Side-chain swaps in a minibinder against a bacterial TerB family protein

The target is a putative conserved bacterial protein of the tellurite resistance protein B (TerB) family: MIKFLEKLISKEAHSKDIDEQDLKVATAGLFIEMVYADFDVHPEEEKQLFKALHTLFNLSGTEVQQLIDEARETREERHDIWRFASVLKDHLSREQRLKILTNLWQIVYADGRIDKYEDALMRKITNLLGLDHSDMIETKLAVKNRFEE

The starting design is a 66-residue helical minibinder: SAKLRIARQLIKIALQQGDKEEAREFMRDFGEDSGEEEVEKMIRFLERIDRELYEELRRLRERRRR

Predicted structure:
């Protein structure tokens, strides 16, 4: 975890040194920033975070907790959504990026509401992942319909 | 808390994209939606990130106290 964050902010010629574990960490970092601001956690958002990482990467509850603990110990300036999204845009397929966006909507919709800050951040994340406005709307609606049942 | 962290990320992203006016809008909205403790935390964050936004939010806080 810490090694990946150091790679991400390093200006050395190691930018091509991104492996599958680094992609898991970037995805987890993106989800953690949505859920664990200032150690206040909504239980349903945390549940969706664990579910999302298990679904995307087959991570156990223990592995997810280890990622969360590492991210919480990292300095604030190293928790940058822009940096995580950039790595994912550059190394994931469009289909994989759409799955990430869908899982992010599931996390923010966990309590059945989306406030204006969450909606604005989702728009920014969509753009940073190299996805367009229709992608954002389609994934949002798909998730919203599931929570209305 | 979660709103403070999200607002900080929105401001950072807007500044990195060169959209100073969007960053200012996020800052002003946060200032209107938040209590004094949260606003003080945002001011301390802005001091490290962007001097102009730091000064503007401090001025807005002082007007509300009057």
């Amino acid at each position: 975890m810490i090694k990946f964050l150091e790679k991400l902010i390093s200006k050395e010629a190691h930018s091509k040194d991104i492996d599958e574990q680094d992609l898991k960490v970037a995805t987890a970092g993106l989800f953690i920033e949505m859920v664990y601001a200032d150690f206040d956690v909504h239980p349903e958002e945390e549940k969706q975070l664990f579910k999302a990482l298990h679904t995307l990467f087959n991570l156990s509850g223990t592995e997810v907790q280890q990622l969360i603990d590492e991210a919480r110990e990292t300095r604030e300036e190293r928790h940058d959504i822009w940096r995580f999204a950039s790595v994912l845009k550059d190394h994931l397929s469009r289909e994989q990026r759409l799955k990430i966006l869908t899982n992010l909507w599931q996390i923010v919709y966990a309590d059945g509401r989306i406030d204006k800050y969450e909606d604005a951040l989702m728009r920014k994340i969509t753009n940073l992942l190299g996805l367009d406005h229709s992608d954002m709307i389609e994934t949002k609606l798909a998730v919203k319909n599931r929570f209305e049942e | 808390s979660a709103k403070l962290r999200i607002a900080r990320q929105l401001i950072k992203i807007a500044l990195q994209q060169g959209d100073k006016e969007e960053a200012r809008e996020f800052m002003r909205d946060f200032g209107e939606d938040s209590g004094e403790e949260e606003v003080e935390k945002m001011i301390r964050f802005l001091e490290r990130i962007d001097r102009e936004l730091y000064e503007e939010l401090r001025r807005l806080r002082e007007r509300r106290r009057r």

The site is largely helical. The binder's first helix lies across target Tyr117, Leu121, Ile81 and Trp82, with the target's acidic Glu33, Asp38 and Asp80 nearby. Its second helix also meets Tyr117 and pairs acidic side chains with target Lys116 and Lys124. All structures and binding changes here come from a computer model's assessment of each interface, not from measurement. Each variant is made from the best design so far, called the reference, and compared with it.

1. R8E+I13E+Q17I is predicted to be strongly deleterious. In the starting binder's first helix, Arg8 forms a salt bridge with target Glu76, Ile13 rests against target Lys124 and Leu128, and Gln17 hydrogen-bonds to that lysine. The variant cannot be placed reliably, so its contacts are unknown. Reversing a paired charge and putting a carboxylate on a nonpolar patch are both plausible costs. The starting design remains the reference.

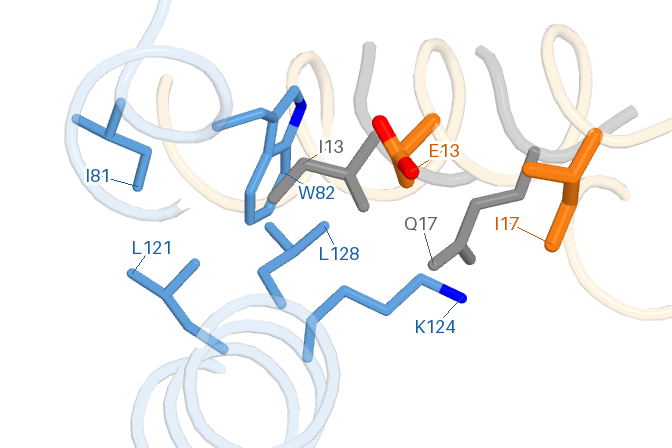
I13E and Q17I, with old side chains in gray, new ones in orange, and target Ile81, Trp82, Leu121, Lys124 and Leu128 in blue. In every panel, a dashed line is a polar contact in that particular model; a bond that most other predictions lack is treated as absent in the text.

2. With I6A+F26W, computed binding goes up, and this becomes the reference. In the first helix, binder Ile6 touched target Tyr117 and Leu121, whereas alanine touches Tyr117 and Glu118. In the second, Trp26 keeps phenylalanine's contact with target Ala120 and also reaches Tyr117. Binder Arg5 shifts from target Glu33 toward Met34, while binder Gln9 loses hydrogen bonds to the target backbone. Less bulk on one helix and more on the other may improve the fit around Tyr117, though neither swap is tested alone.

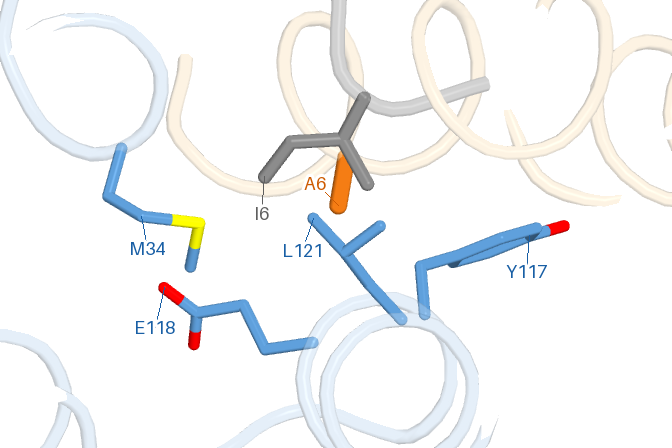
I6A beside target Met34, Tyr117, Glu118 and Leu121.

3. K3R+D29M+I49V is favored by the calculation, and all three swaps are carried forward. Binder Arg3 lies against target Tyr117 as lysine did, and adds a salt bridge to target Asp115. Binder Met29 preserves aspartate's packing and backbone hydrogen bond with Tyr117. In the third helix, Val49 gives up isoleucine's contact with target Glu77. The new charge pair is an appealing explanation, but the swaps share the credit.

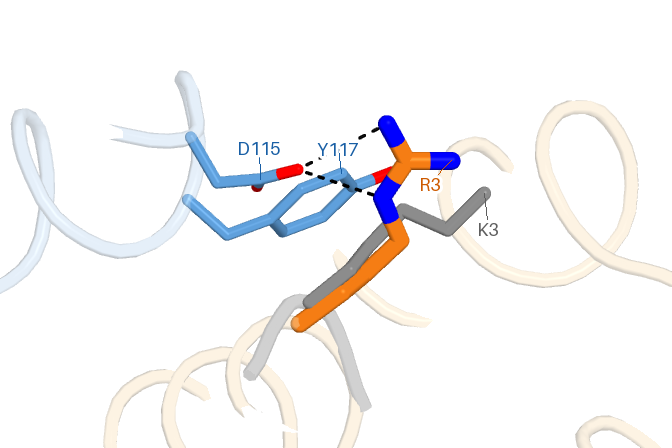
K3R beside target Asp115 and Tyr117.

4. E22D+D33Y sends computed binding sharply down. Both swaps alter acids on the binder's second helix. Glu22 formed a salt bridge with target Lys124, which the shorter aspartate hardly reaches. Binder Asp33 paired with target Lys116 and hydrogen-bonded to Tyr117, while tyrosine finds no lasting partner. These lysines seem to need negative charges at the right distance.

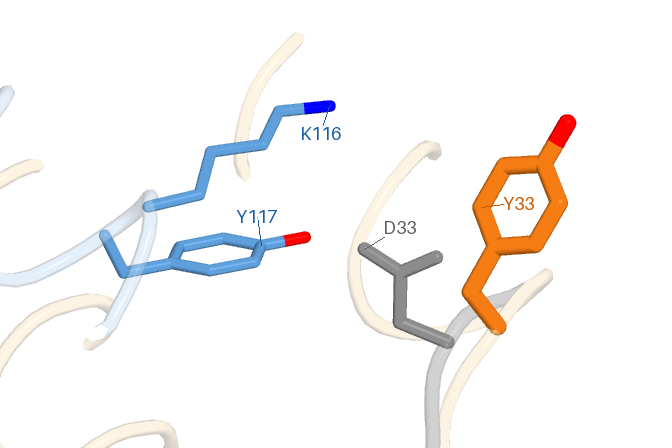
D33Y with target Lys116 and Tyr117.

5. K12R+M29D+D33P is predicted to be deleterious. Binder Lys12 only grazed the target around Asp80, and arginine brings its charge near target Arg75. Binder Pro33 loses aspartate's contacts with target Lys116 and Tyr117, and proline can also distort a helix. The restored binder Asp29 engages both residues, apparently without making up for the other changes, which include loss of the salt bridge from binder Arg3.

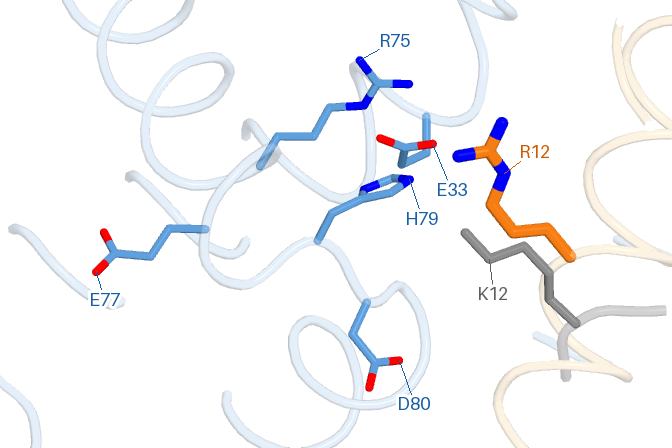
K12R among target Glu33, Arg75, Glu77, His79 and Asp80.

6. L10V+Q16R is predicted to be neutral, so the reference stands. Shortening binder Leu10 to valine trades target Tyr117 for Lys124 while keeping Ala120 and Leu121. Binder Arg16 stays on target Trp82 and turns glutamine's hydrogen bond with Asp80 into a salt bridge, but also approaches the target's positive Arg83. The gains and losses may cancel, or each may be small.

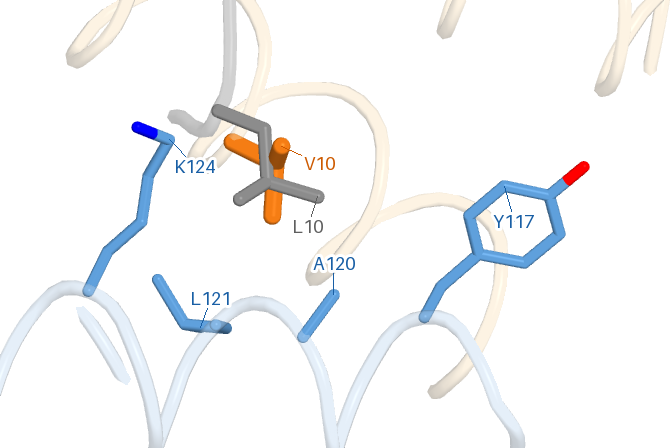
L10V against target Tyr117, Ala120, Leu121 and Lys124.

7. Q16H+F30H is predicted to be beneficial and becomes the reference. Binder His16 drops glutamine's hydrogen bond to target Asp80 but remains on Trp82, which binder Lys12 and Ile13 now touch as well. On the second helix, His30 keeps phenylalanine's packing and backbone hydrogen bond with target Tyr117. Fuller coverage of the tryptophan may account for the gain, although it cannot be assigned to either swap.

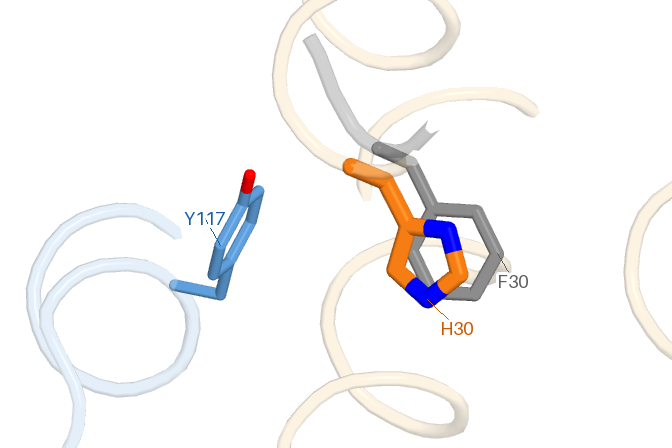
F30H beside target Tyr117.

8. V39T+R66Q leaves computed binding about the same and is not kept. Binder position 39 lies in the third helix and position 66 at the end of the chain. Neither holds a contact with the target before or after, which probably explains the indifference.

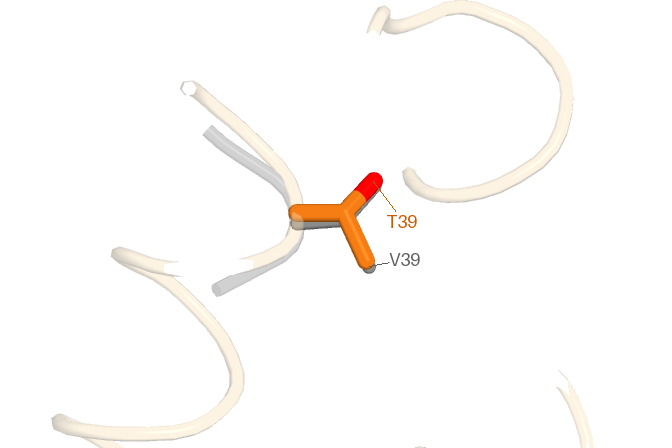
V39T, with no target residue near enough to draw.

9. The calculation disfavors A6V+I13Y. Binder Val6 meets the same target residues as alanine: Tyr117, Glu118 and Leu121. Binder Tyr13 keeps isoleucine's contacts with target Trp82 and Lys124 and adds Leu128. However, binder Ala2 leaves target Glu118, and binder Arg5 loses its hydrogen bond to the backbone of target Asp40. The added bulk may displace the start of the first helix, an idea consistent with the gain in variant 2, where position 6 shrank.

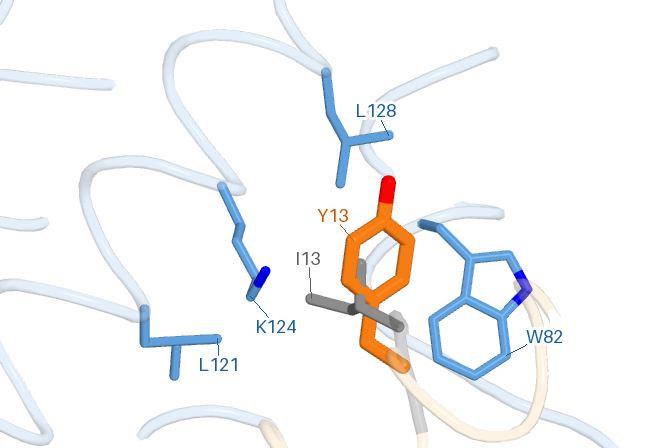
I13Y with target Trp82, Leu121, Lys124 and Leu128.

10. For S1A+K12Y+E22Q, computed binding goes down steeply. The binder's first residue loses its backbone hydrogen bond to target Asp40. Binder Tyr12 engages target Arg78 and Asp80 in place of Trp82, which binder Ile13 also leaves. Binder Gln22, similar to glutamate in length but uncharged, loses the salt bridge to target Lys124. Together with variant 4, this suggests that Glu22 matters, although other swaps accompany it both times.

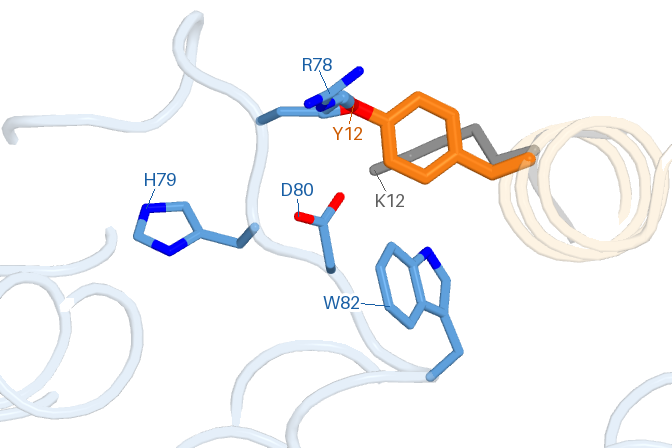
K12Y near target Arg78, His79, Asp80 and Trp82.

11. Q17E+E32R is neutral in the calculation and is not adopted. Binder Gln17 only brushed target Lys124 and Leu128, and glutamate forms a salt bridge with the lysine. Binder position 32 has no stable partner with either charge. Since binder Glu22 already pairs with Lys124, a second acid may have little to add.

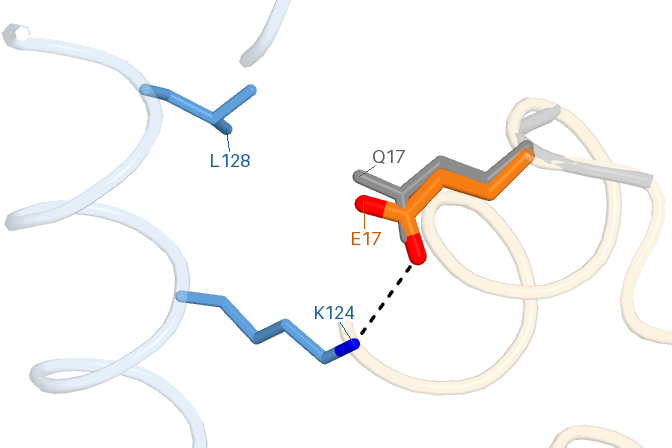
Q17E beside target Lys124 and Leu128.

12. With Q17E+R28E+E32R, computed binding is essentially unchanged. Binder Glu17 again turns a glancing contact with target Lys124 into a salt bridge. The additional charge reversal at position 28, in the second helix, neither makes nor breaks a contact of its own. Like position 32, it appears to lie outside the interface.

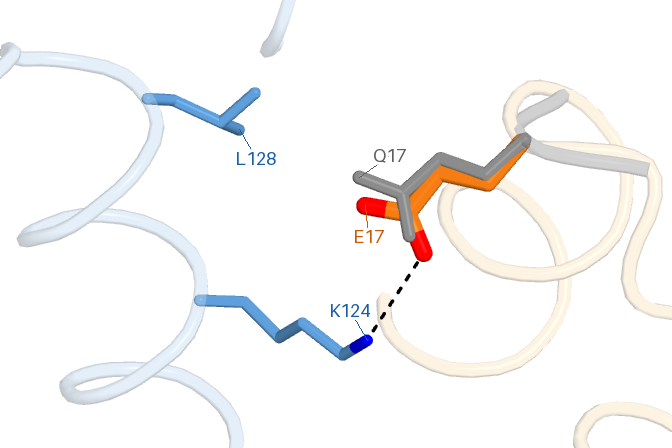
The Q17E swap with target Lys124 and Leu128.

13. R3E+L4I+A7S is predicted to be deleterious. Binder Glu3 still lies on target Tyr117, but places a negative charge beside Asp115, arginine's former partner. Binder Ser7 makes only faint contact with Tyr117, where alanine packed, and position 4 remains unengaged. Charge repulsion and looser packing around the tyrosine are both likely contributors.

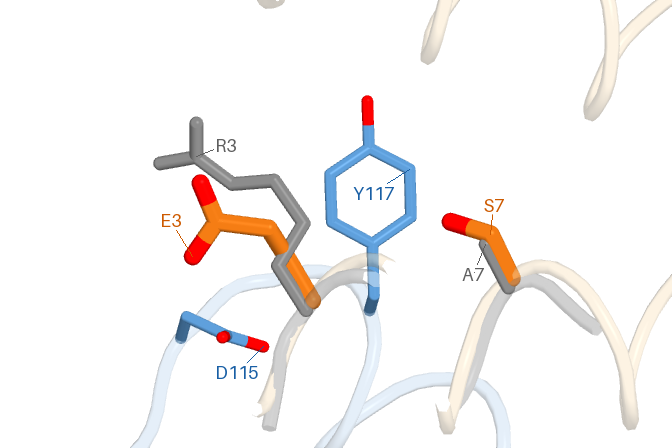
R3E and A7S near target Asp115 and Tyr117.

14. H16R+Q17E+H30F is neither favored nor disfavored by the calculation. Binder Arg16 keeps histidine's contact with target Trp82 and pairs with Asp80, though close to target Arg83. Binder Glu17 reaches Trp82 and pairs with target Lys124, while Phe30 contacts target Tyr117 just as histidine did. Exposed salt bridges often earn little because their charges are already well solvated, which may apply here.

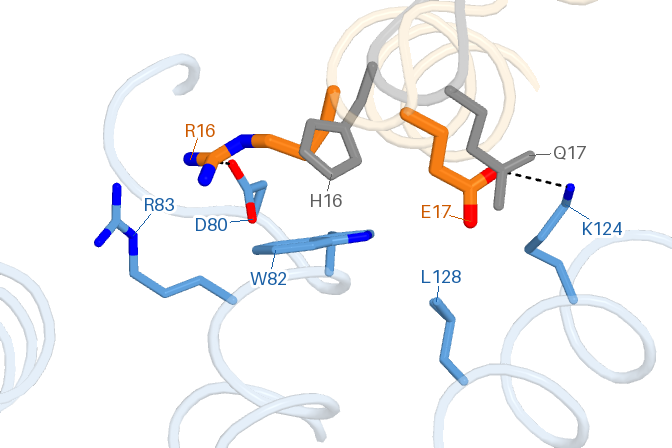
H16R and Q17E among target Asp80, Trp82, Arg83, Lys124 and Leu128.

15. R8Q+H30F is predicted to be neutral. Binder Arg8 rested against target Asp38, and glutamine hydrogen-bonds to it instead. At binder position 30, either ring packs against target Tyr117, and the backbone hydrogen bond survives the swap. Both positions appear to allow some choice.

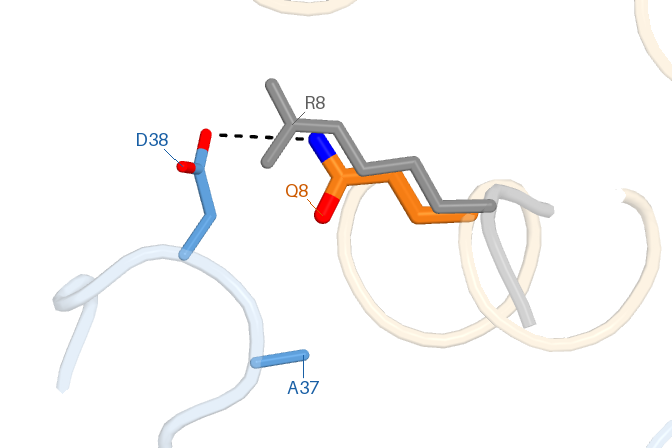
R8Q beside target Ala37 and Asp38.

16. A7W+R8K lowers computed binding. Binder Ala7 sat against target Tyr117, but tryptophan makes no lasting contact, and binder Met29 loses its backbone hydrogen bond to that tyrosine. Binder Lys8 adds a salt bridge to target Asp38, which arginine only touched, yet binder Ala2 and Arg5 lose their links to target Glu118 and Asp40. The large ring may fit poorly and shift the binder.

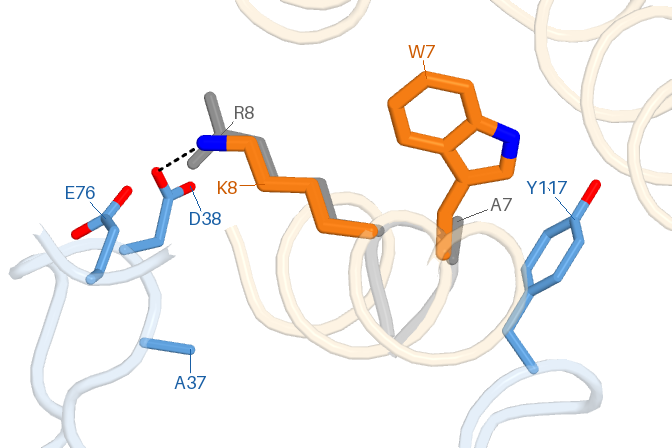
R8K and A7W with target Ala37, Asp38, Glu76 and Tyr117.

17. R5W+A7M is strongly disfavored by the calculation. Binder Arg5 donated hydrogen bonds to the backbone of target Met34 and Asp40 and paired with Glu45. Tryptophan replaces this network with packing against target Met34, Ala37 and Leu121. Binder Met7 stays on target Tyr117, but binder Ser1, Gln9 and Met29 lose hydrogen bonds. Nonpolar contact probably cannot replace arginine's polar network, and the longer side chain at position 7 may add to the cost.

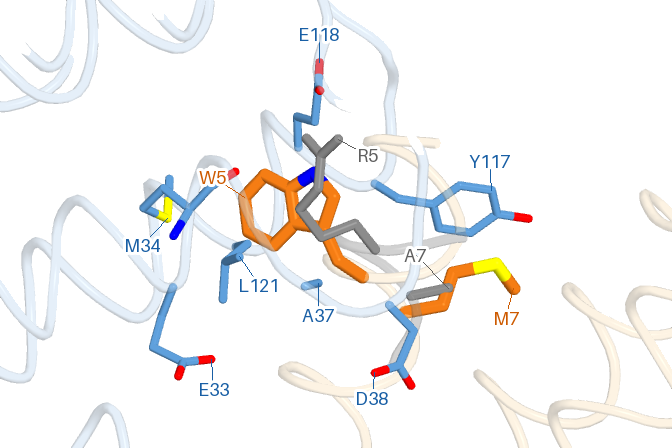
R5W and A7M among target Glu33, Met34, Ala37, Asp38, Tyr117, Glu118 and Leu121.

18. H16R+Q17E leaves computed binding about level. Binder Arg16 retains target Trp82 and gains a salt bridge to Asp80, while binder Glu17 touches Trp82 and pairs with target Lys124. Meanwhile, binder Lys12 and Ile13 leave the tryptophan, with Ile13 moving onto target Ile81 and Leu128. This looks like an exchange of similarly useful contacts.

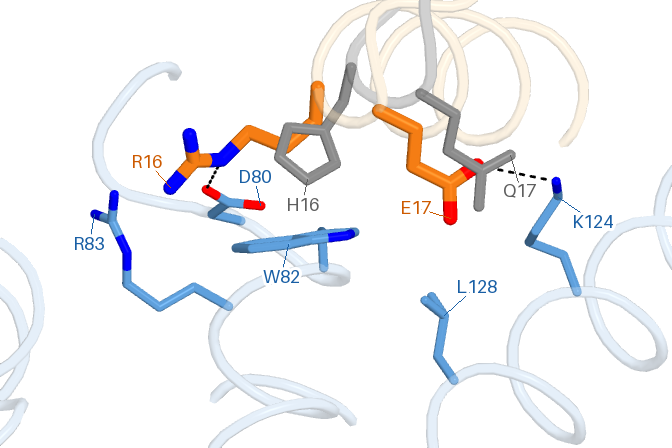
H16R and Q17E near target Asp80, Trp82, Arg83, Lys124 and Leu128.

The best design overall is variant 7, which carries K3R+I6A+Q16H+F26W+D29M+F30H+I49V. Its interface is confidently modelled, and its predicted binding is far better than that of the starting design.

Its sequence is: SARLRAARQLIKIALHQGDKEEAREWMRMHGEDSGEEEVEKMIRFLERVDRELYEELRRLRERRRR

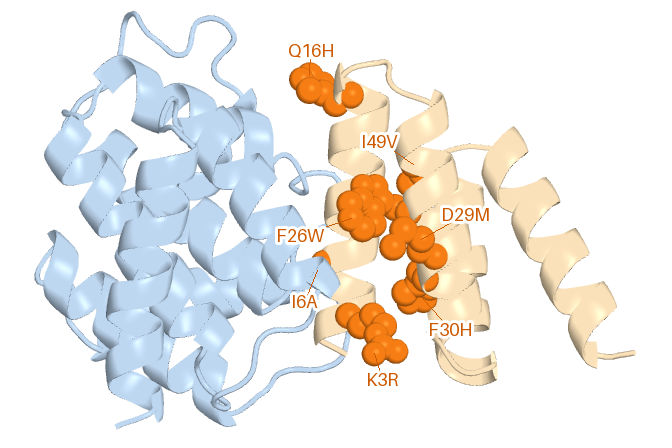
The whole final complex, with the target in pale blue, the binder in pale orange and side chains that differ from the start as orange spheres.

The predictions favor a binder that closely surrounds target Tyr117 and the neighboring Ala120 and Leu121. The best arrangement has small alanines at binder positions 6 and 7, an aliphatic residue at 10, tryptophan at 26, methionine at 29, and histidine or phenylalanine at 30. Target Trp82 offers a second patch, covered by binder Lys12, Ile13 and His16, with arginine also tolerated at 16.

Around this packing, the predictions favor well-placed charges: binder Arg3 for target Asp115, binder Arg5 for target Glu45 and the nearby backbone, and binder Glu22 and Asp33 for target Lys124 and Lys116, respectively. They disfavor variants that disrupt these pairs, enlarge positions 6 or 7, or put glutamate or tyrosine at 13. Extra salt bridges from positions 16 and 17 bring no computed gain. Because every variant combines swaps, each preference at a single position remains an inference.